# Side-chain substitutions in a minibinder for a CopG family regulator

An exposed strand edge poses two chemical problems at once. Its backbone needs hydrogen-bond partners, and the side chains around it, some greasy and some charged, need neighbours of matching shape and polarity. The target here, a CopG family transcriptional regulator from Thermodesulfobacteriota, presented such a site to an 85-residue minibinder. All structures and binding outcomes below were predicted by computation, and none was measured.

Target sequence: MASFYGVIHKTEDSDYGLSFPDLPGCITAGSSLEELEVMAKEALTLHLEGMAEDCETIPEPSNYKTIARKHEHDFDFFGITLITIATVQKRTRVNISLAEQDLILIDTAATKLGIDRSAFLVMAGKKIALEKSITHY

Starting binder: QIFYVALKVKDDDDDDTFRVTAIPKSPNRSINYNEKFRKLVEKTREIVEAFIDELKDPDDRKTVDGEITVDGIEFDLKMKRVKKR

Here is the predicted structure of the unmutated complex.
């Protein structure tokens, strides 16, 4: 599951707008708070999927106090809500056998990127699969 | 700053989601007003609705180009239907 705070802005004559401060440029809107929640989940899902496709590291979510301190004095500030989505794909546990030398290389690279072993392996595999055919010819 | 907007339109029986990438034409405009991105979302929904038939083209790679101005800021738009199936 992934959770990020959304900041809601509204004036008397406007739709509700929502942005994710930790995900720059990720925005949506709704004509009701119910619609806004649905659209915020959709926006978050699409944004995280896009980051994964581009092999971008998903940032650590800021806590409530950090978000509130930045935005609570905006002239059209309405509120802050936590948006939680299920991960778009279920996790599958697999066992693999690796030469010890290869594992050290993989773990070293993962540490340099600030991600865990599994995230590194998925990122590397997706990058190769999307850029080049693994099959010859 | 580039904006990535997720939208649904009410009259879409397929309940598709549309992705609009809004790229400012002028560099280094600080969009510090949350009012502006709210208006940006509203304007992008209007454009998606206007181009709905073209956006529902079966070719999932097709993008529709557009332009809008929000509070004097011009944006290039790239719009597409998000394929989930």
């Amino acid at each position: 599951m992934a959770s990020f705070y959304g900041v809601i802005h509204k004036t008397e004559d406007s739709d509700y707008g929502l942005s994710f401060p930790d995900l720059p440029g990720c925005i949506t809107a709704g004509s009701s708070l119910e619609e806004l929640e649905v659209m915020a989940k959709e926006a978050l899902t699409l944004h995280l999927e896009g980051m994964a496709e581009d092999c971008e590291t998903i940032p650590e979510p800021s806590n409530y106090k950090t978000i509130a301190r930045k935005h609570e004095h905006d002239f059209d500030f309405f509120g802050i809500t936590l948006i939680t989505i299920a991960t778009v794909q279920k996790r599958t546990r697999v066992n693999i056998s690796l030469a010890e030398q290869d594992l050290i290389l993989i773990d070293t690279a993962a540490t340099k990127l600030g991600i865990d072993r599994s995230a590194f392996l998925v990122m590397a595999g997706k990058k190769i699969a999307l850029e080049k055919s693994i099959t010859h010819y | 700053q580039i904006f990535y907007v997720a939208l649904k339109v009410k009259d879409d029986d397929d309940d598709d989601t549309f992705r609009v990438t809004a790229i400012p034409k002028s560099p280094n405009r600080s969009i510090n007003y949350n009012e502006k991105f709210r208006k940006l979302v509203e304007k992008t929904r209007e454009i998606v609705e206007a181009f709905i038939d073209e956006l529902k083209d079966p070719d999932d790679r097709k993008t529709v180009d557009g332009e809008i101005t929000v509070d004097g800021i011009e944006f290039d738009l790239k719009m597409k239907r998000v394929k989930k199936r």

In the starting model, the binder's first strand paired with the backbone of target Gly25 and Ile27, while its first helix lay across the target's sheet. Each step was compared with the parent sequence, meaning the best design up to that point.

## Step 1: Q1E, V5L and R19L

When Q1E, V5L and R19L were made, predicted binding went down sharply. Binder Val5 had rested against target Ile27, whereas Gln1 had only grazed target Pro24 and Gly25, and Arg19 target Leu46 and Gly50. The variant could not be placed reliably, so the loss could not be traced to one substitution. The parent sequence was kept.

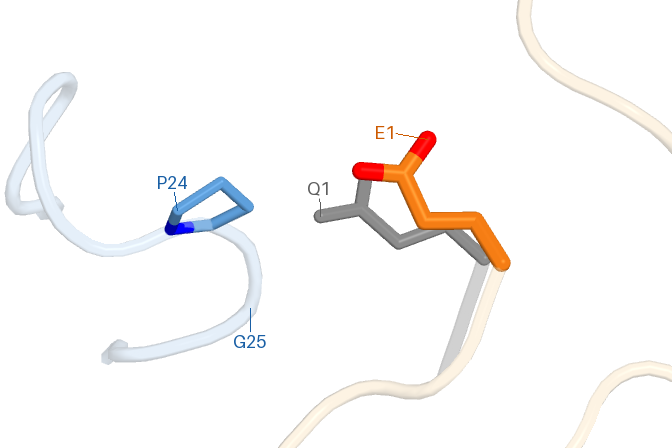
Q1E laid onto the earlier pose near target Pro24 and Gly25, with the old side chain gray, the new one orange and target residues blue. In every panel, a dashed line is a polar contact in that particular model; a bond that most other predictions lack is treated as absent in the text.

## Step 2: Y4Q, T17R and E35M

The Y4Q, T17R and E35M variant's predicted engagement with the target faded, and it was set aside. Binder Tyr4 had supplied backbone pairing while packing against target His47. Binder Thr17 had made only glancing contact, and Glu35 nothing steady. With no dependable pose, Tyr4 was a plausible but unproven source of the loss.

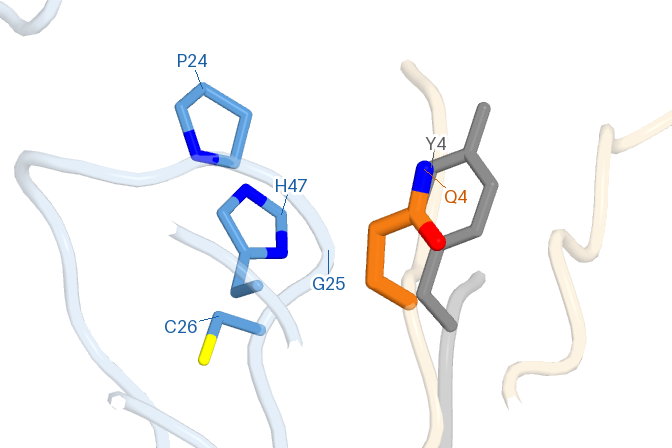
Y4Q beside target Pro24, Gly25, Cys26 and His47.

## Step 3: E35M, L40Y and R45A

Applying E35M, L40Y and R45A lowered computed binding greatly. Alanine could not keep the salt bridge from binder Arg45 to target Asp15, and tyrosine added bulk where binder Leu40 had brushed target Ile27. Either might have mattered, but no convincing complex emerged, and all three substitutions were dropped.

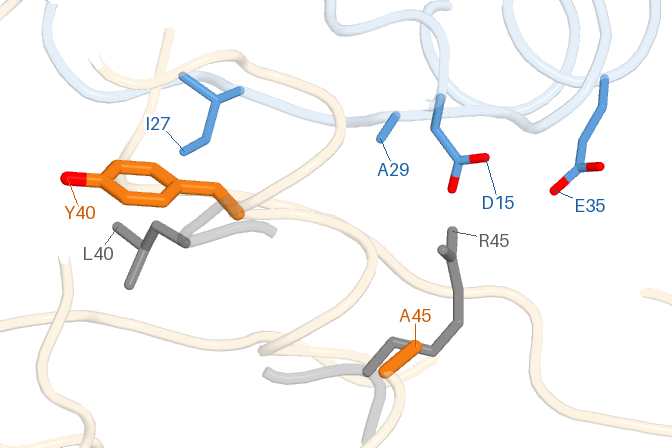
R45A and L40Y laid onto the earlier pose, with target Asp15, Ile27, Ala29 and Glu35.

## Step 4: Y4V

With Y4V, the binder's modelled hold on the target loosened. Valine generally suits a strand, yet the variant had no well-defined placement and was discarded. Its short, branched side chain probably could not replace the tyrosine's packing against target His47.

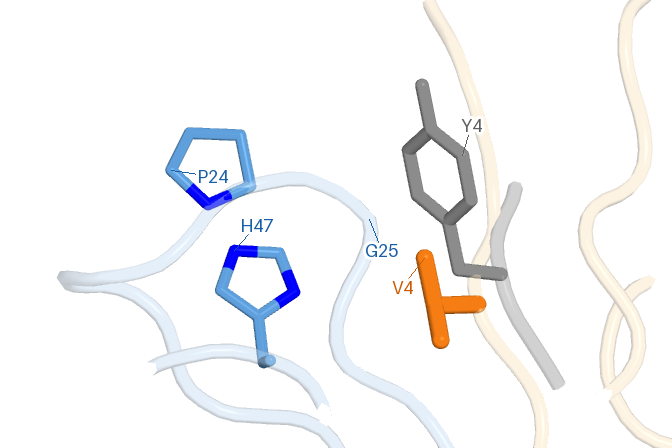
Y4V near target Pro24, Gly25 and His47.

## Step 5: Q1I

Making Q1I sent predicted binding far down. Binder Gln1 had touched target Pro24 and Gly25 only lightly, and the variant's pose was uncertain, so the contacts did not explain a loss this large. Glutamine stayed.

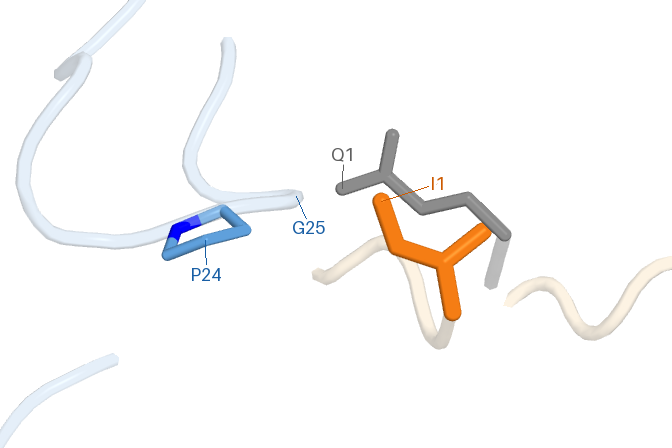
Q1I next to target Pro24 and Gly25.

## Step 6: V41I

The V41I variant's engagement was predicted to intensify. From the binder's first helix, both valine and isoleucine packed against target Ile27, Thr28 and Ala29. Isoleucine keeps valine's branching and adds one carbon, so it probably filled this largely nonpolar patch more completely. The variant became the parent sequence.

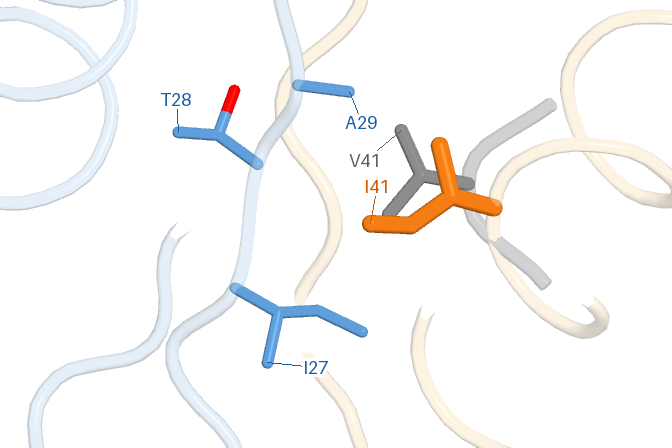
V41I against target Ile27, Thr28 and Ala29.

## Step 7: Y4S

Once Y4S was applied, computed binding went down. Serine preserved the backbone bonds to target Gly25 and Ile27 but traded packing on target His47 for a hydrogen bond to it. Binder Thr17 also lost a hydrogen bond to target Glu42. A small polar contact apparently could not replace a broad packing surface, and tyrosine was retained.

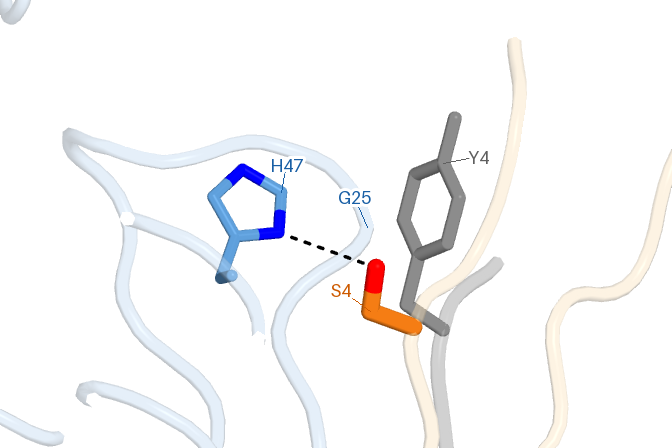
Y4S with target Gly25 and His47.

## Step 8: F3L, N34A and E35S

With F3L, N34A and E35S, the predicted hold loosened severely. Binder Phe3 had lain against target Gly25 and Ile27, while in this parent sequence Asn34 and Glu35 merely skimmed target Asp76. No trustworthy pose was available to separate their effects, and none of the substitutions was kept.

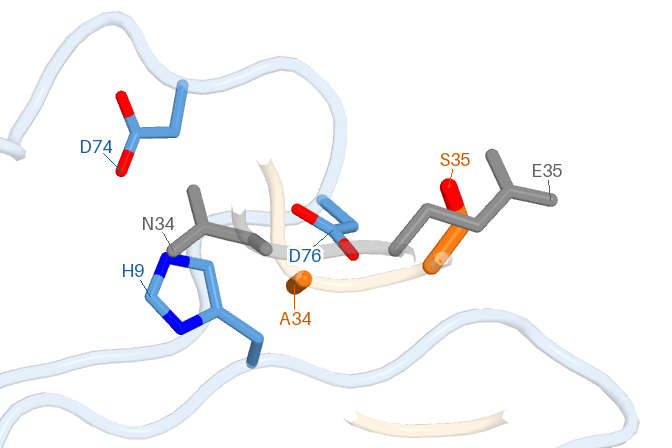
N34A and E35S laid onto the earlier pose, near target His9, Asp74 and Asp76.

## Step 9: Y4L, L40E and V82I

When Y4L, L40E and V82I were introduced, expected binding fell steeply. They removed the binder's ring from target His47, put a charge near nonpolar target Ile27, and enlarged a side chain resting on target Leu46. The complex was too uncertain to show which mattered, and the parent sequence stood.

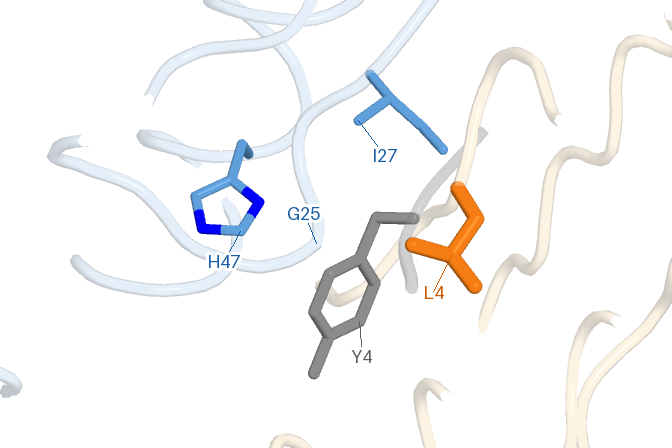
Y4L among target Gly25, Ile27 and His47.

## Step 10: F3L

The F3L variant's modelled engagement faded drastically, leaving no reliable pose. This substitution from step 8 was therefore damaging by itself. Leucine is also hydrophobic, so the contact with target Gly25 and Ile27 seemed to need phenylalanine's size or flat face, which can lie close against a glycine. Binder Phe3 was kept.

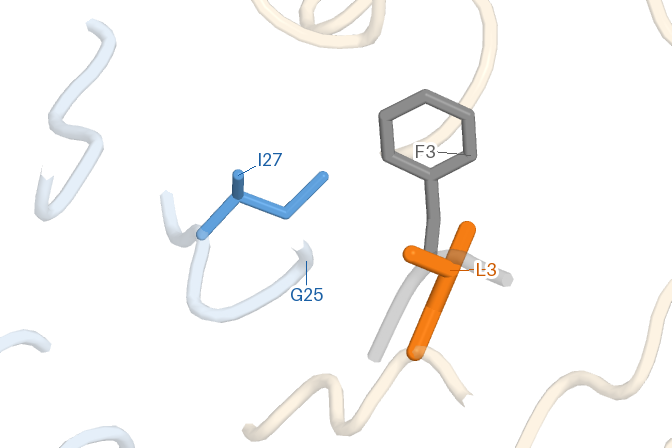
F3L beside target Gly25 and Ile27.

## Step 11: Y4L

Applied alone, Y4L drove predicted binding far down. The binder no longer settled into a clear position, and the variant was rejected. Together with the valine and serine results, this suggested that neither hydrophobicity nor a hydroxyl sufficed beside target His47, and that reach and shape mattered.

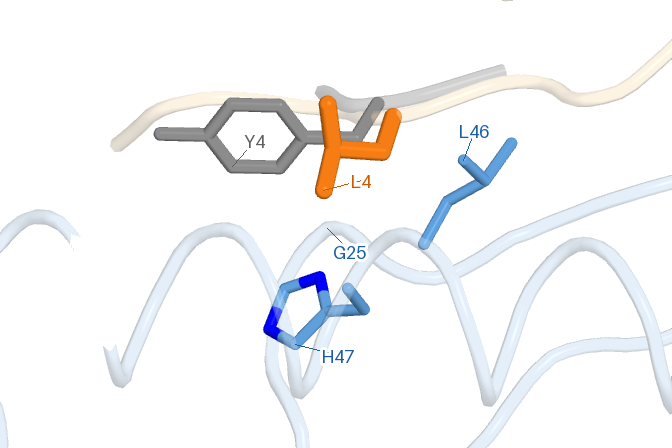
Y4L near target Gly25, Leu46 and His47.

## Step 12: V5A, L7M and K8R

With V5A, L7M and K8R, the computed hold became much looser. Alanine trimmed the binder side chain that met target Ile27. The other two altered the approach to target Met39, which binder Lys8 had packed against and Leu7 had scarcely reached. No credible pose singled out a cause, and the parent sequence was unchanged.

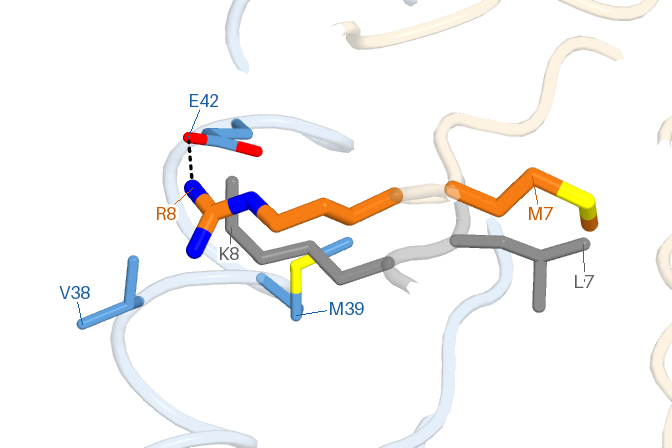
K8R and L7M with target Val38, Met39 and Glu42.

## Step 13: F37Y

Making F37Y raised predicted binding. In the parent sequence, Phe37 had packed against target Ser19 and Ile27. Tyrosine kept those contacts and extended the packing to target His9, Gly17 and Leu18, with hydrogen bonds to His9 and to the backbone of the other two. The hydroxyl apparently satisfied polar groups on the sheet without sacrificing the ring's fit. F37Y was carried forward alongside V41I.

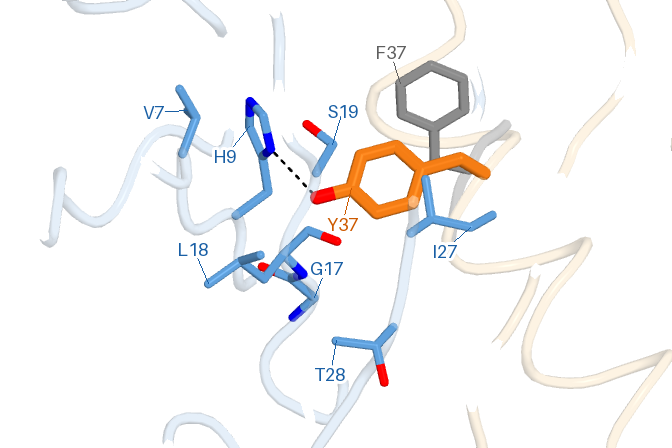
F37Y among target residues including His9, Gly17, Leu18, Ser19 and Ile27.

## Step 14: K8L

The K8L variant's predicted engagement faded greatly. Leucine kept the contact with target Met39 and added target Glu35, and binder Arg19 gained packing on target Leu46. However, binder Phe3 lost its packing on target Ile27, Tyr4 its packing on target Gly25, and Ala6 its backbone bond to target Ile27. Local gains seemed to come at the expense of the strand's seating, so lysine stayed.

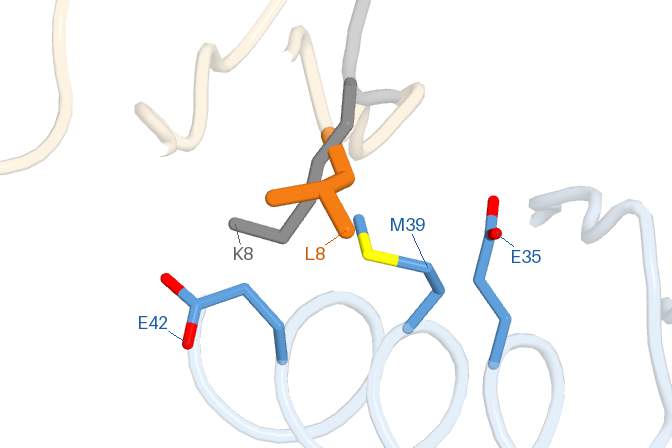
K8L near target Glu35, Met39 and Glu42.

## Step 15: F3M, A6N and K84P

When F3M, A6N and K84P were applied, modelled binding dropped heavily. The binder lost its Phe3 ring, and asparagine may have crowded the space where Ala6 met target Ile27, Thr28 and Ala43. Binder Lys84 had no lasting contact, although proline could have changed its loop. Without a secure pose the causes remained entangled, and the set was discarded.

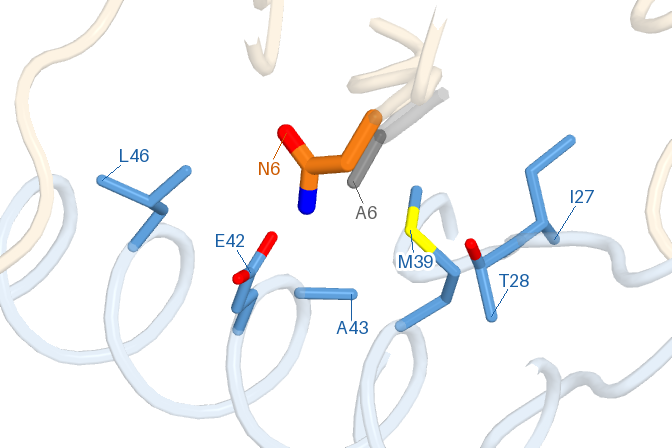
A6N among target residues including Ile27, Thr28 and Ala43.

## Step 16: K8A, Y37F and L40Y

With K8A, Y37F and L40Y, the expected hold weakened sharply. The substitutions shortened the side chain on target Met39, removed the hydroxyl gained in step 13, and added bulk near target Ile27. The variant lacked a clear binding geometry, so no single cause could be assigned. The parent sequence was retained.

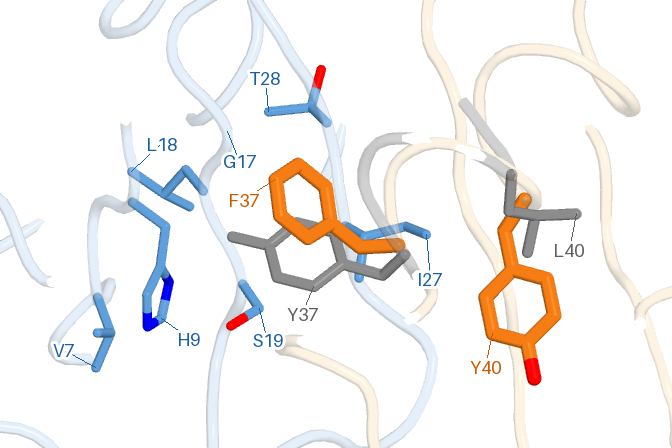
Y37F and L40Y with target residues including His9, Gly17, Leu18 and Ile27.

## Step 17: Y4R, R19A and K36Y

When Y4R, R19A and K36Y were made, predicted binding went up. Binder Arg4 preserved the backbone pairing and the packing on target His47. It also hydrogen-bonded to that histidine, lay against target Gly50 and formed a salt bridge with target Asp54. Like tyrosine, arginine is long and ends in a flat group, which may explain why it fitted where shorter residues had not.

Binder Ala19 packed against target Leu46, which Arg19 had only grazed, while Tyr36, like the lysine before it, made no steady contact. Elsewhere, binder Ala6 gained packing on target Glu42, and binder Tyr33 a hydrogen bond to the backbone of target Gly25. No substitution was tested alone, so the credit belonged to the set, and all three were carried forward.

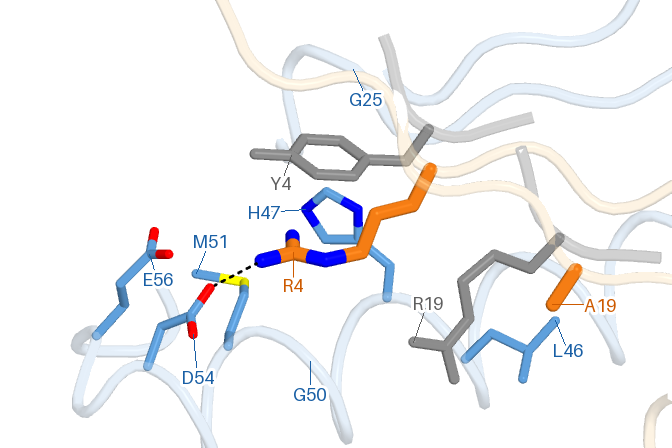
Y4R and R19A with target residues including Leu46, His47, Gly50 and Asp54.

## Step 18: L7D

The L7D variant's computed engagement fell away steeply, and no dependable complex remained. Binder Leu7 had made only slight contact with target Met39, too little to explain the result. Aspartate is charged and a poor strand former, so it may have disturbed the binder's own first strand. Leucine was kept.

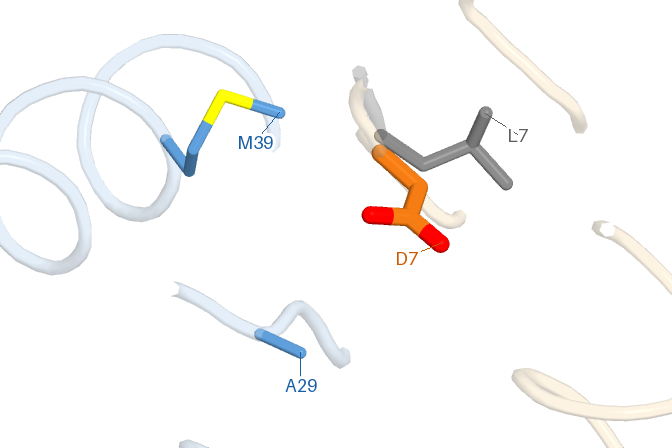
L7D near target Ala29 and Met39.

## The final design and what the target favored

The best design came from step 17 and combined Y4R, R19A, K36Y, F37Y and V41I. It was predicted to bind far better than the starting binder, with a confidently modelled interface.

Final binder: QIFRVALKVKDDDDDDTFAVTAIPKSPNRSINYNEYYRKLIEKTREIVEAFIDELKDPDDRKTVDGEITVDGIEFDLKMKRVKKR

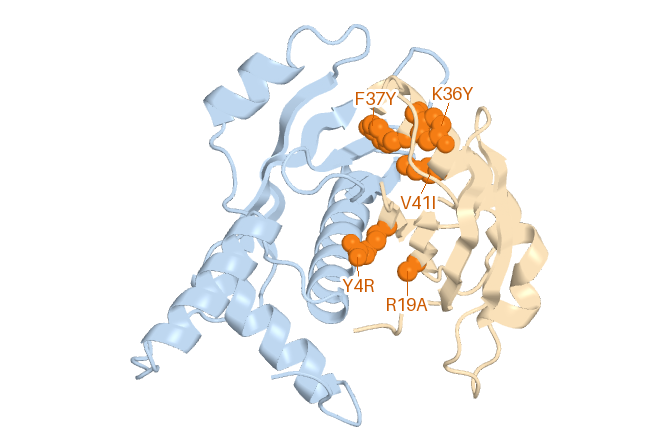
The whole final complex, with the target pale blue, the binder pale orange and side chains that differ from the start as orange spheres.

The predictions favored a binder that enclosed target Ile27 with a strand and a helix. On the binder's strand, positions 4 and 6 supplied backbone pairing. The preferred side chains were an aromatic ring at 3 and a long residue at 4 that could pack on target His47, either tyrosine or, in the best design, an arginine reaching target Asp54. Binder Val5 and the small Ala6 completed this surface, though neither was varied alone.

On the binder's helix, the predictions favored isoleucine at 41 for nonpolar packing and tyrosine at 37 for packing combined with hydrogen bonds. Around this core, binder Ala19 and Val82 covered target Leu46, binder Arg38 paired with target Asp76, and binder Arg85 with target Glu42 and Glu49.

The predictions disfavored leucine at binder position 3, and valine, serine or leucine at 4. They also disfavored isoleucine at 1, aspartate at 7 and leucine at 8, so a residue with little target contact was not necessarily free to change. The single substitutions that improved predicted binding each kept an existing contact and added just one carbon or one hydroxyl to it.